# Fitting a nanobody to a Cytophagales nuclear pore complex subunit

The surface this nanobody covers is built from helices and neighboring loops, with acidic side chains set among hydrophobic and polar ones. It belongs to a Cytophagales protein annotated as a nuclear pore complex subunit. All structures and outcomes here come from computation, and none from measurement.

Target: MYTAKGTESSPEIHLDFQKGLFRISGKSIPENPWEVYQPILDHLAEYQKAPISDTILEIELEFFNTSSSKMLLDIINELEKIHAANKSNVLIKWMYNDEDMMEVGEDFKYLLSVPFELINVS

Starting nanobody: QVQLQESGGGLVQAGGSLRLSCAASGITFDDISVAWYRQTPGKQRERIAIITFLDKIGYVDSVKGRFTISRDDAKNTMYLQMNSLIPEDTAVYYCNLREQADEEFLRFWGRGTQVTVSS

Numbering runs sequentially along each chain, without an antibody scheme. Every substitution is in the binder, and each step is made on, and compared with, the best design so far: the incumbent.

## Step 1: K56Q

The predicted binding outcome for K56Q is a wash. In CDR2, lysine and glutamine both rest against the target's Leu111, so the charge appears dispensable. The starting design stays.

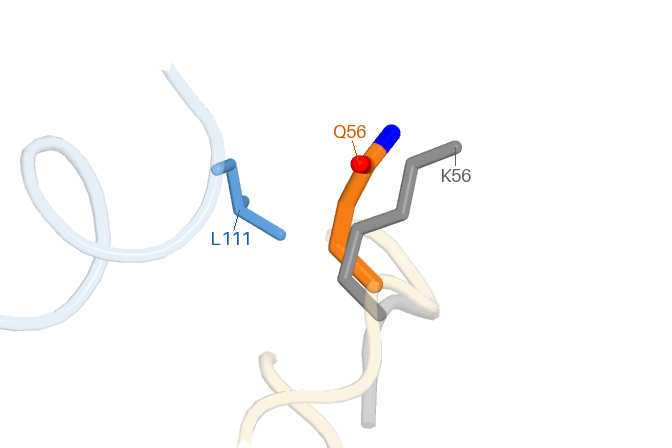
K56Q beside the target's Leu111, with the old side chain gray, the new one orange and target residues blue. These views use one predicted model apiece and draw its polar contacts as dashes; the discussion ignores those that don't recur across predictions.

## Step 2: T52L/E103M

The T52L/E103M variant's affinity is estimated to be lower than the incumbent's. In CDR2, Leu52 keeps threonine's contact with the target's Asp107 and adds Leu111. In CDR3, Met103 still touches the target's Ile29 and Lys27, but loses glutamate's salt bridge to that lysine. The two effects cannot be separated here.

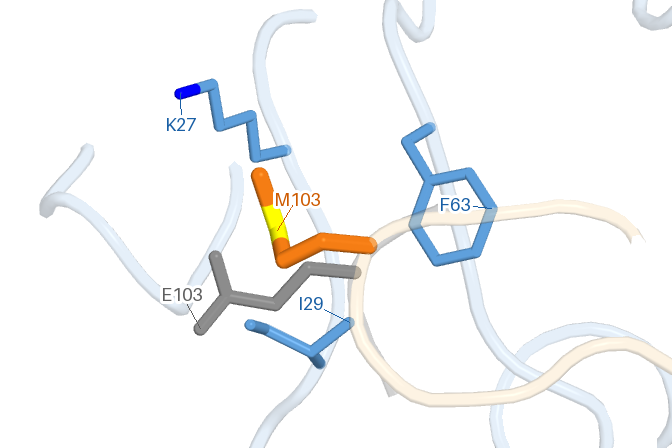
E103M with the target's Lys27, Ile29 and Phe63.

## Step 3: E104K

With E104K, the binder is predicted to bind much as before. This CDR3 position only grazes the target's Phe63 with either side chain, which may explain why reversing its charge matters so little. Glutamate stays.

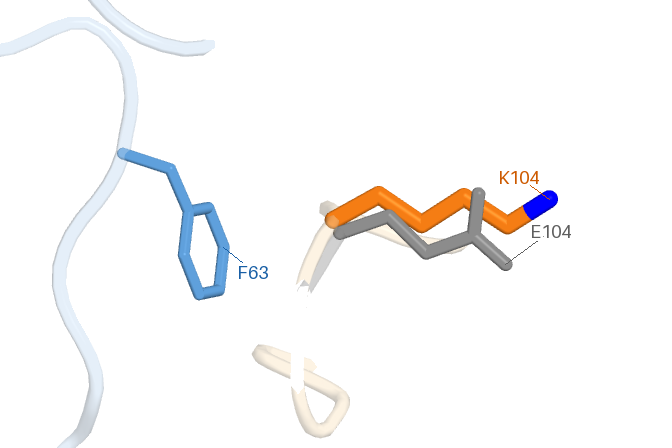
E104K near the target's Phe63.

## Step 4: F53N

For F53N, the computed outcome is a gain. The CDR2 phenylalanine lies against the target's Thr66 and Ser69. Asparagine instead hydrogen-bonds to Thr66, while the binder's Leu54 picks up Ser69. A small amide plausibly suits these hydroxyl groups better than a bulky ring does. F53N is carried forward.

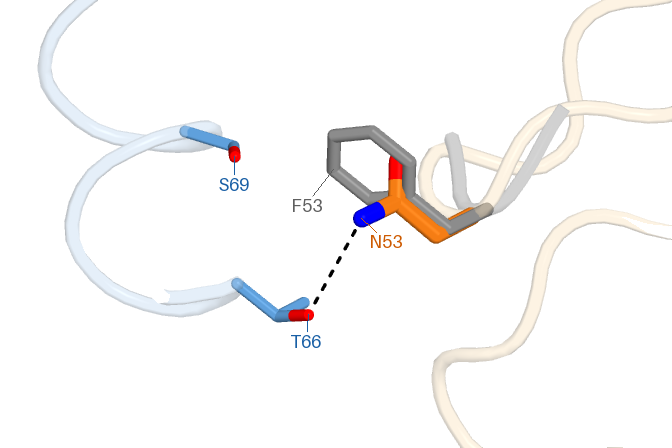
F53N with the target's Thr66 and Ser69.

## Step 5: I50Y

I50Y has a higher estimated affinity than the incumbent. Isoleucine at this CDR2 position hardly reaches the target's Asp107, whereas tyrosine packs against it, probably filling space left open. This variant becomes the incumbent.

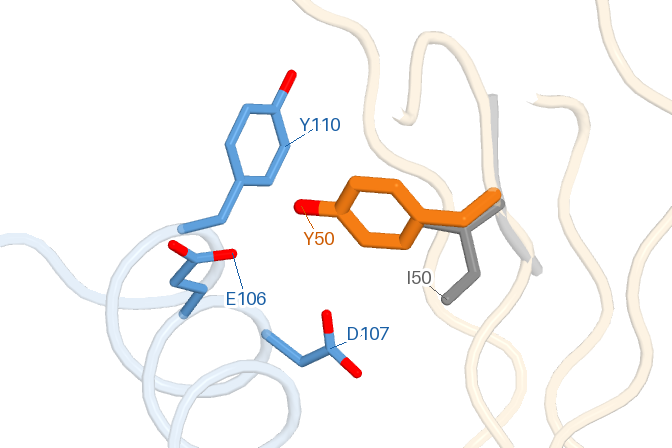
I50Y with the target's Glu106, Asp107 and Tyr110.

## Step 6: R98N/D102W

With R98N/D102W in CDR3, the binder is expected to bind far more loosely. The incumbent's Arg98 forms salt bridges with the target's Glu103 and Asp107, while its Asp102 only brushes Ile29 and Phe63. The variant cannot be placed reliably. Lost charge pairing is a plausible cause, but so is the bulky tryptophan.

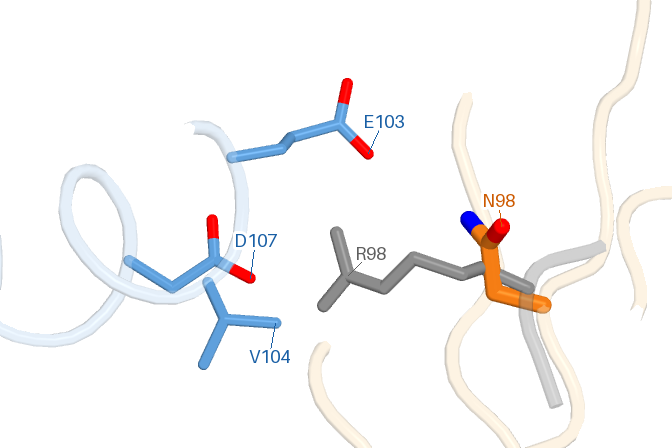
R98N, laid onto the earlier design's pose, with the target's Glu103, Val104 and Asp107.

## Step 7: Y50D/K56Y

The predicted outcome for Y50D/K56Y is a large loss. The original side chains contact the target's Asp107 and Leu111, respectively, and the variant has no dependable binding geometry. An aspartate facing Asp107 could be repelled, though Tyr56 may also contribute.

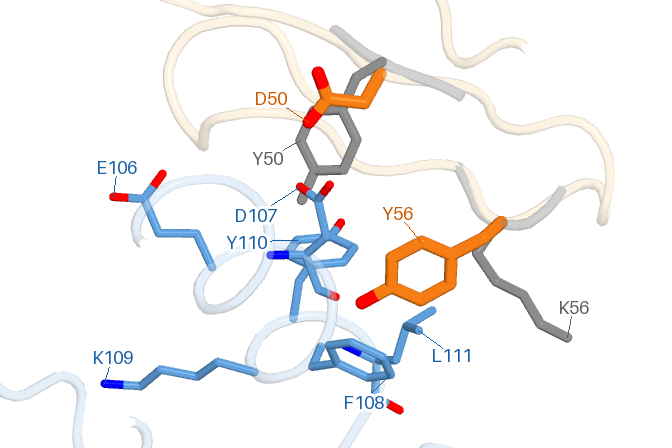
Y50D/K56Y, laid onto the earlier design's pose, with the target's Glu106 through Leu111.

## Step 8: E104F/F105Y

Estimated affinity for E104F/F105Y falls far below the incumbent's. Position 104 still just skims the target's Phe63. The binder's Phe105 nestles among the target's Phe63, Asp100, Met101 and Val104, and tyrosine loses Met101. Elsewhere, the binder's Gln100 gains the target's Asn65, but Arg47 loses its salt bridge to the target's Glu103 and Leu54 leaves Leu73. A hydroxyl may fit this largely hydrophobic site poorly, although neither substitution is tested alone.

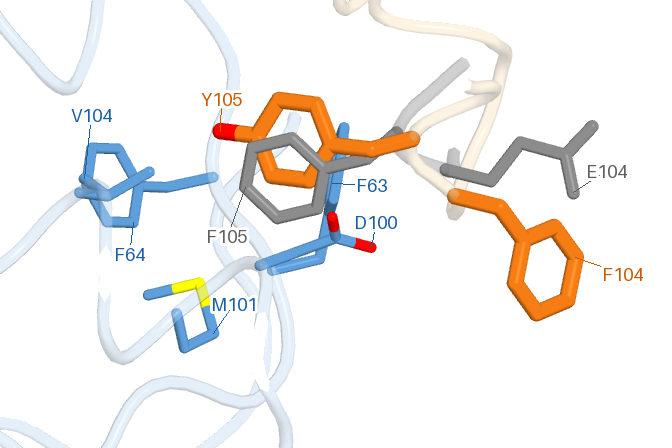
E104F/F105Y with the target's Phe63, Phe64, Asp100, Met101 and Val104.

## Step 9: E103I

With E103I, the binder is predicted to hold the target much more weakly, and its placement becomes uncertain. The binder's glutamate pairs with the target's Lys27 and leans on Ile29. Branched, uncharged isoleucine cannot form that pair and may also reshape CDR3.

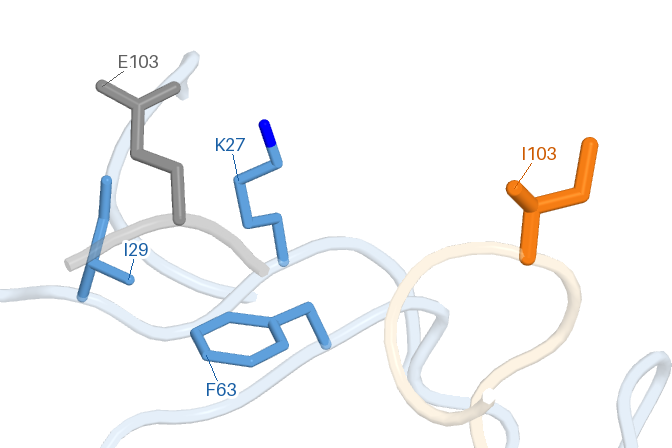
E103I, laid onto the earlier design's pose, with the target's Lys27, Ile29 and Phe63.

## Step 10: E103M

For E103M alone, the computed outcome is a loss. The salt bridge to the target's Lys27 disappears, and methionine only grazes Ile29 and Phe63. Its flexibility may make it less disruptive than isoleucine, but hydrophobicity appears a poor exchange for the carboxylate.

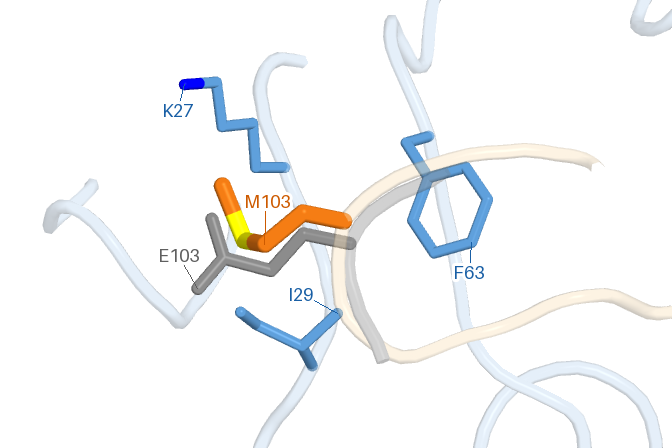
E103M with the target's Lys27, Ile29 and Phe63.

## Step 11: D102E

D102E has a lower estimated affinity than the incumbent. Both acids lie at the fringe of the target's Ile29 and Phe63. The binder's Gln100 gains the target's Asn65 while Leu54 loses Leu73, hinting at a small shift, but the local contacts do not explain the result.

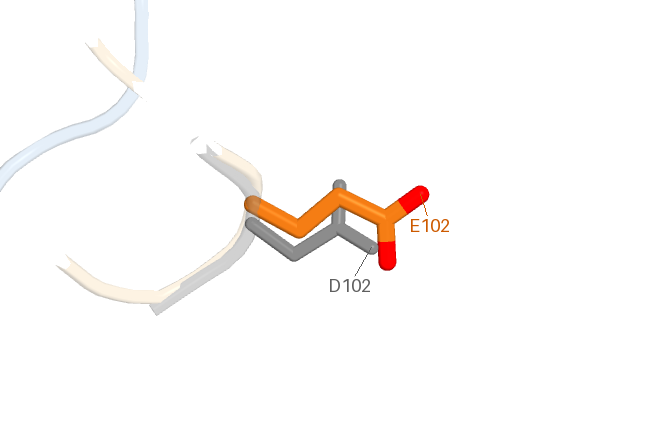
D102E, with no target residue close enough to be drawn.

## Step 12: E104D/F105P

With E104D/F105P, expected binding is far looser, and no trustworthy pose emerges. The binder's Glu104 is peripheral, whereas Phe105 lies among the target's Phe63, Asp100, Met101 and Val104. Proline removes the aromatic ring and constrains the backbone, either of which could hurt, though Asp104's share is unknown.

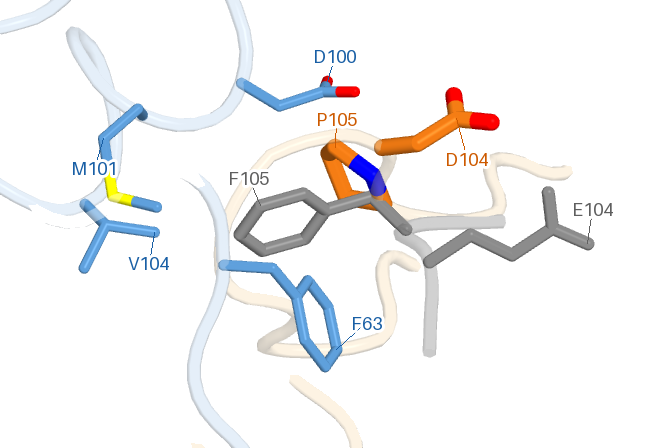
E104D/F105P, laid onto the earlier design's pose, with the target's Phe63, Asp100, Met101 and Val104.

## Step 13: R107G

The predicted outcome for R107G is a large loss. This CDR3 arginine forms salt bridges with the target's Asp100 and Glu103. Glycine can make neither, and the variant has no reliable placement, suggesting that the arginine anchors the loop to the acidic patch.

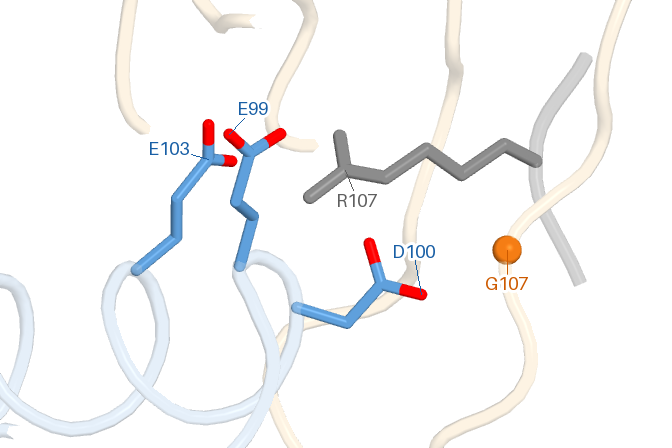
R107G with the target's Glu99, Asp100 and Glu103.

## Step 14: K56Q/Y59D

The affinity of K56Q/Y59D is estimated to exceed the incumbent's. Gln56 preserves the contact with the target's Leu111. Also in CDR2, Tyr59 scarcely meets the target's Tyr110, whereas Asp59 hydrogen-bonds to it. The binder's Gln100 gains a backbone-to-backbone hydrogen bond with the target's Thr66. K56Q made little difference on the starting design, but Y59D is never tested alone, so the gain belongs to the pair. Both are carried forward.

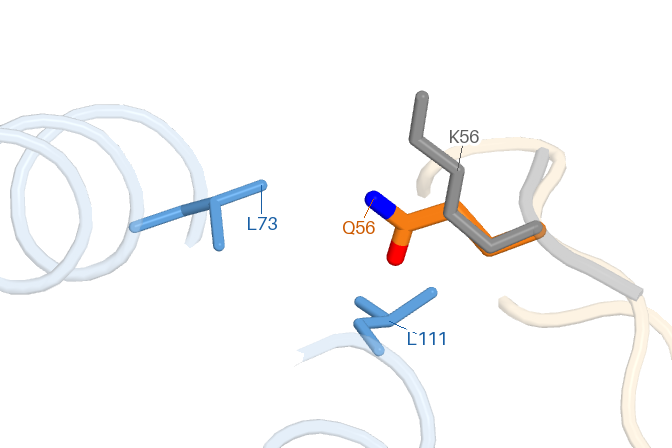
K56Q with the target's Leu73 and Leu111.

## Step 15: E103I

With E103I on the new incumbent, predicted binding is far weaker. Isoleucine loosens the packing against the target's Ile29 and only skims Phe63, and Gln100's backbone bond to the target's Thr66 disappears. The binder's Glu103 has no salt bridge to Lys27 in this incumbent, so that bridge cannot be the whole explanation. Glutamate may also help position CDR3.

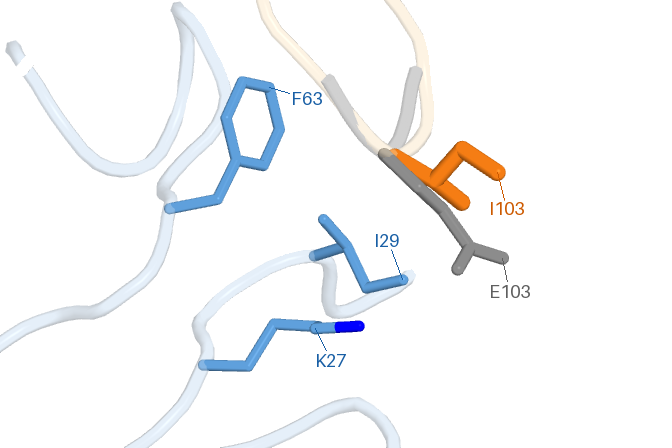
E103I with the target's Lys27, Ile29 and Phe63.

## Step 16: D59H/D102G

For D59H/D102G, the computed outcome is a heavy loss. Histidine gives up aspartate's hydrogen bond and hardly touches the target's Tyr110. Position 102 remains marginal to the target's Ile29 and Phe63, though glycine could make CDR3 floppier. Either substitution may be responsible.

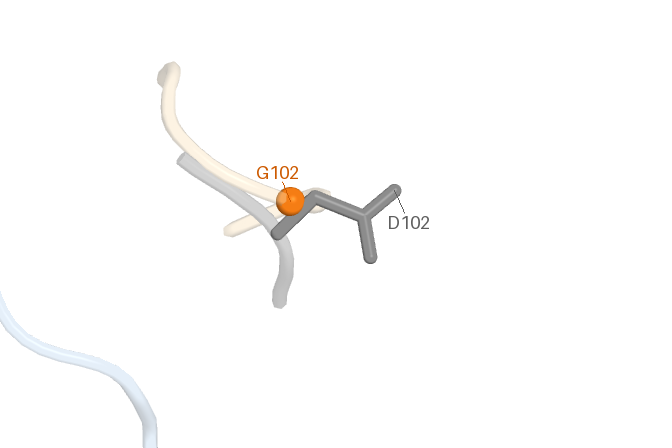
D102G, with no target residue close enough to be drawn.

## Step 17: D59H/E103I

Estimated affinity for D59H/E103I is far below the incumbent's. His59 loses the hydrogen bond to the target's Tyr110, as does the binder's framework Lys64. Ile103 again has little hold on the target's Ile29, and Gln100's backbone bond to Thr66 goes. E103I alone is already very costly, so histidine's share is unclear.

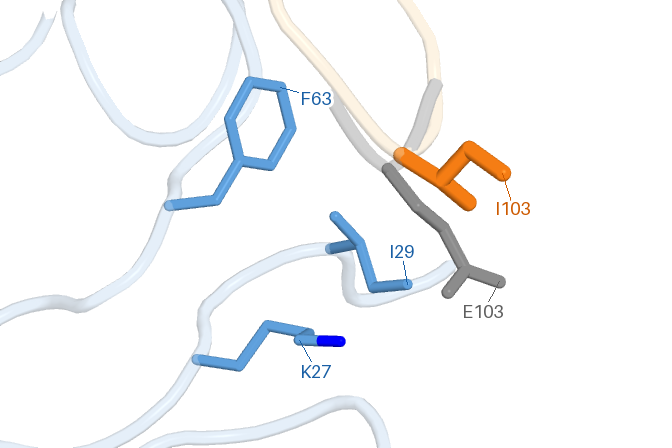
E103I with the target's Lys27, Ile29 and Phe63.

## Step 18: Y50E

With Y50E, the binder is expected to bind much more loosely, and its position is unresolved. The substitution removes the ring lying against the target's Asp107 and puts a negative charge near that residue and Glu106. Lost packing and repulsion are both plausible, consistent with the aspartate variant in step 7.

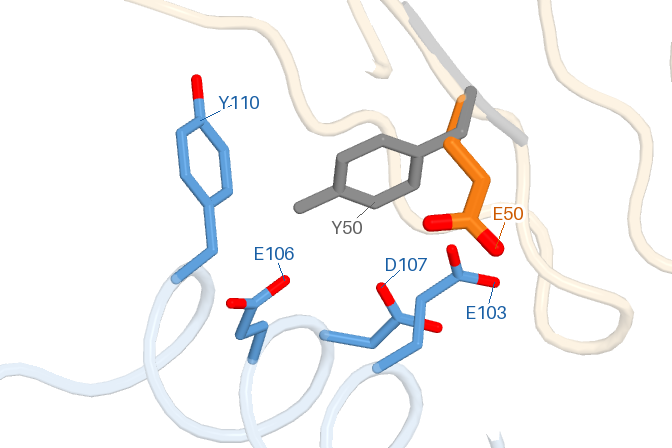
Y50E, laid onto the earlier design's pose, with the target's Glu103, Glu106, Asp107 and Tyr110.

## What this target wants

The best design, from step 14, carries I50Y/F53N/K56Q/Y59D. It has a confidently modelled interface and is predicted to bind far better than the start.

Final nanobody: QVQLQESGGGLVQAGGSLRLSCAASGITFDDISVAWYRQTPGKQRERIAYITNLDQIGDVDSVKGRFTISRDDAKNTMYLQMNSLIPEDTAVYYCNLREQADEEFLRFWGRGTQVTVSS

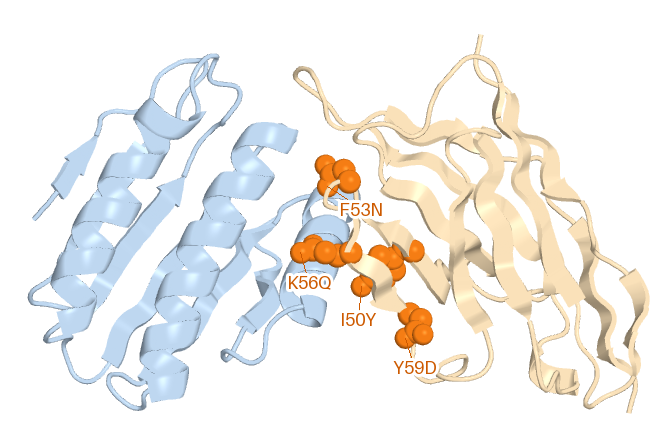
The final complex, with the target pale blue, the binder pale orange and side chains that differ from the start as orange spheres.

The predictions favor positive charge facing the target's Asp100, Glu103, Glu106 and Asp107, supplied by the binder's Arg47, Arg98 and Arg107. They also favor keeping the binder's Phe105 against the target's Phe63, Met101 and Val104, with Gln100 hydrogen-bonded to the target's backbone at Phe64 and Thr66.

In CDR2, the modelled preference is for an uncharged ring at 50 against the target's Asp107, a small amide at 53 bonding to Thr66, and, alongside Gln56, an aspartate at 59 bonding to Tyr110. The binder's Leu54 covers the target's Ser69, Lys70 and Leu73.

The predictions argue against acids at binder position 50, hydrophobic replacements for its Glu103, and removing Arg107. Lysine at 104 appears tolerated, but sparse contact does not guarantee freedom: even lengthening the binder's Asp102 to glutamate lowers predicted binding.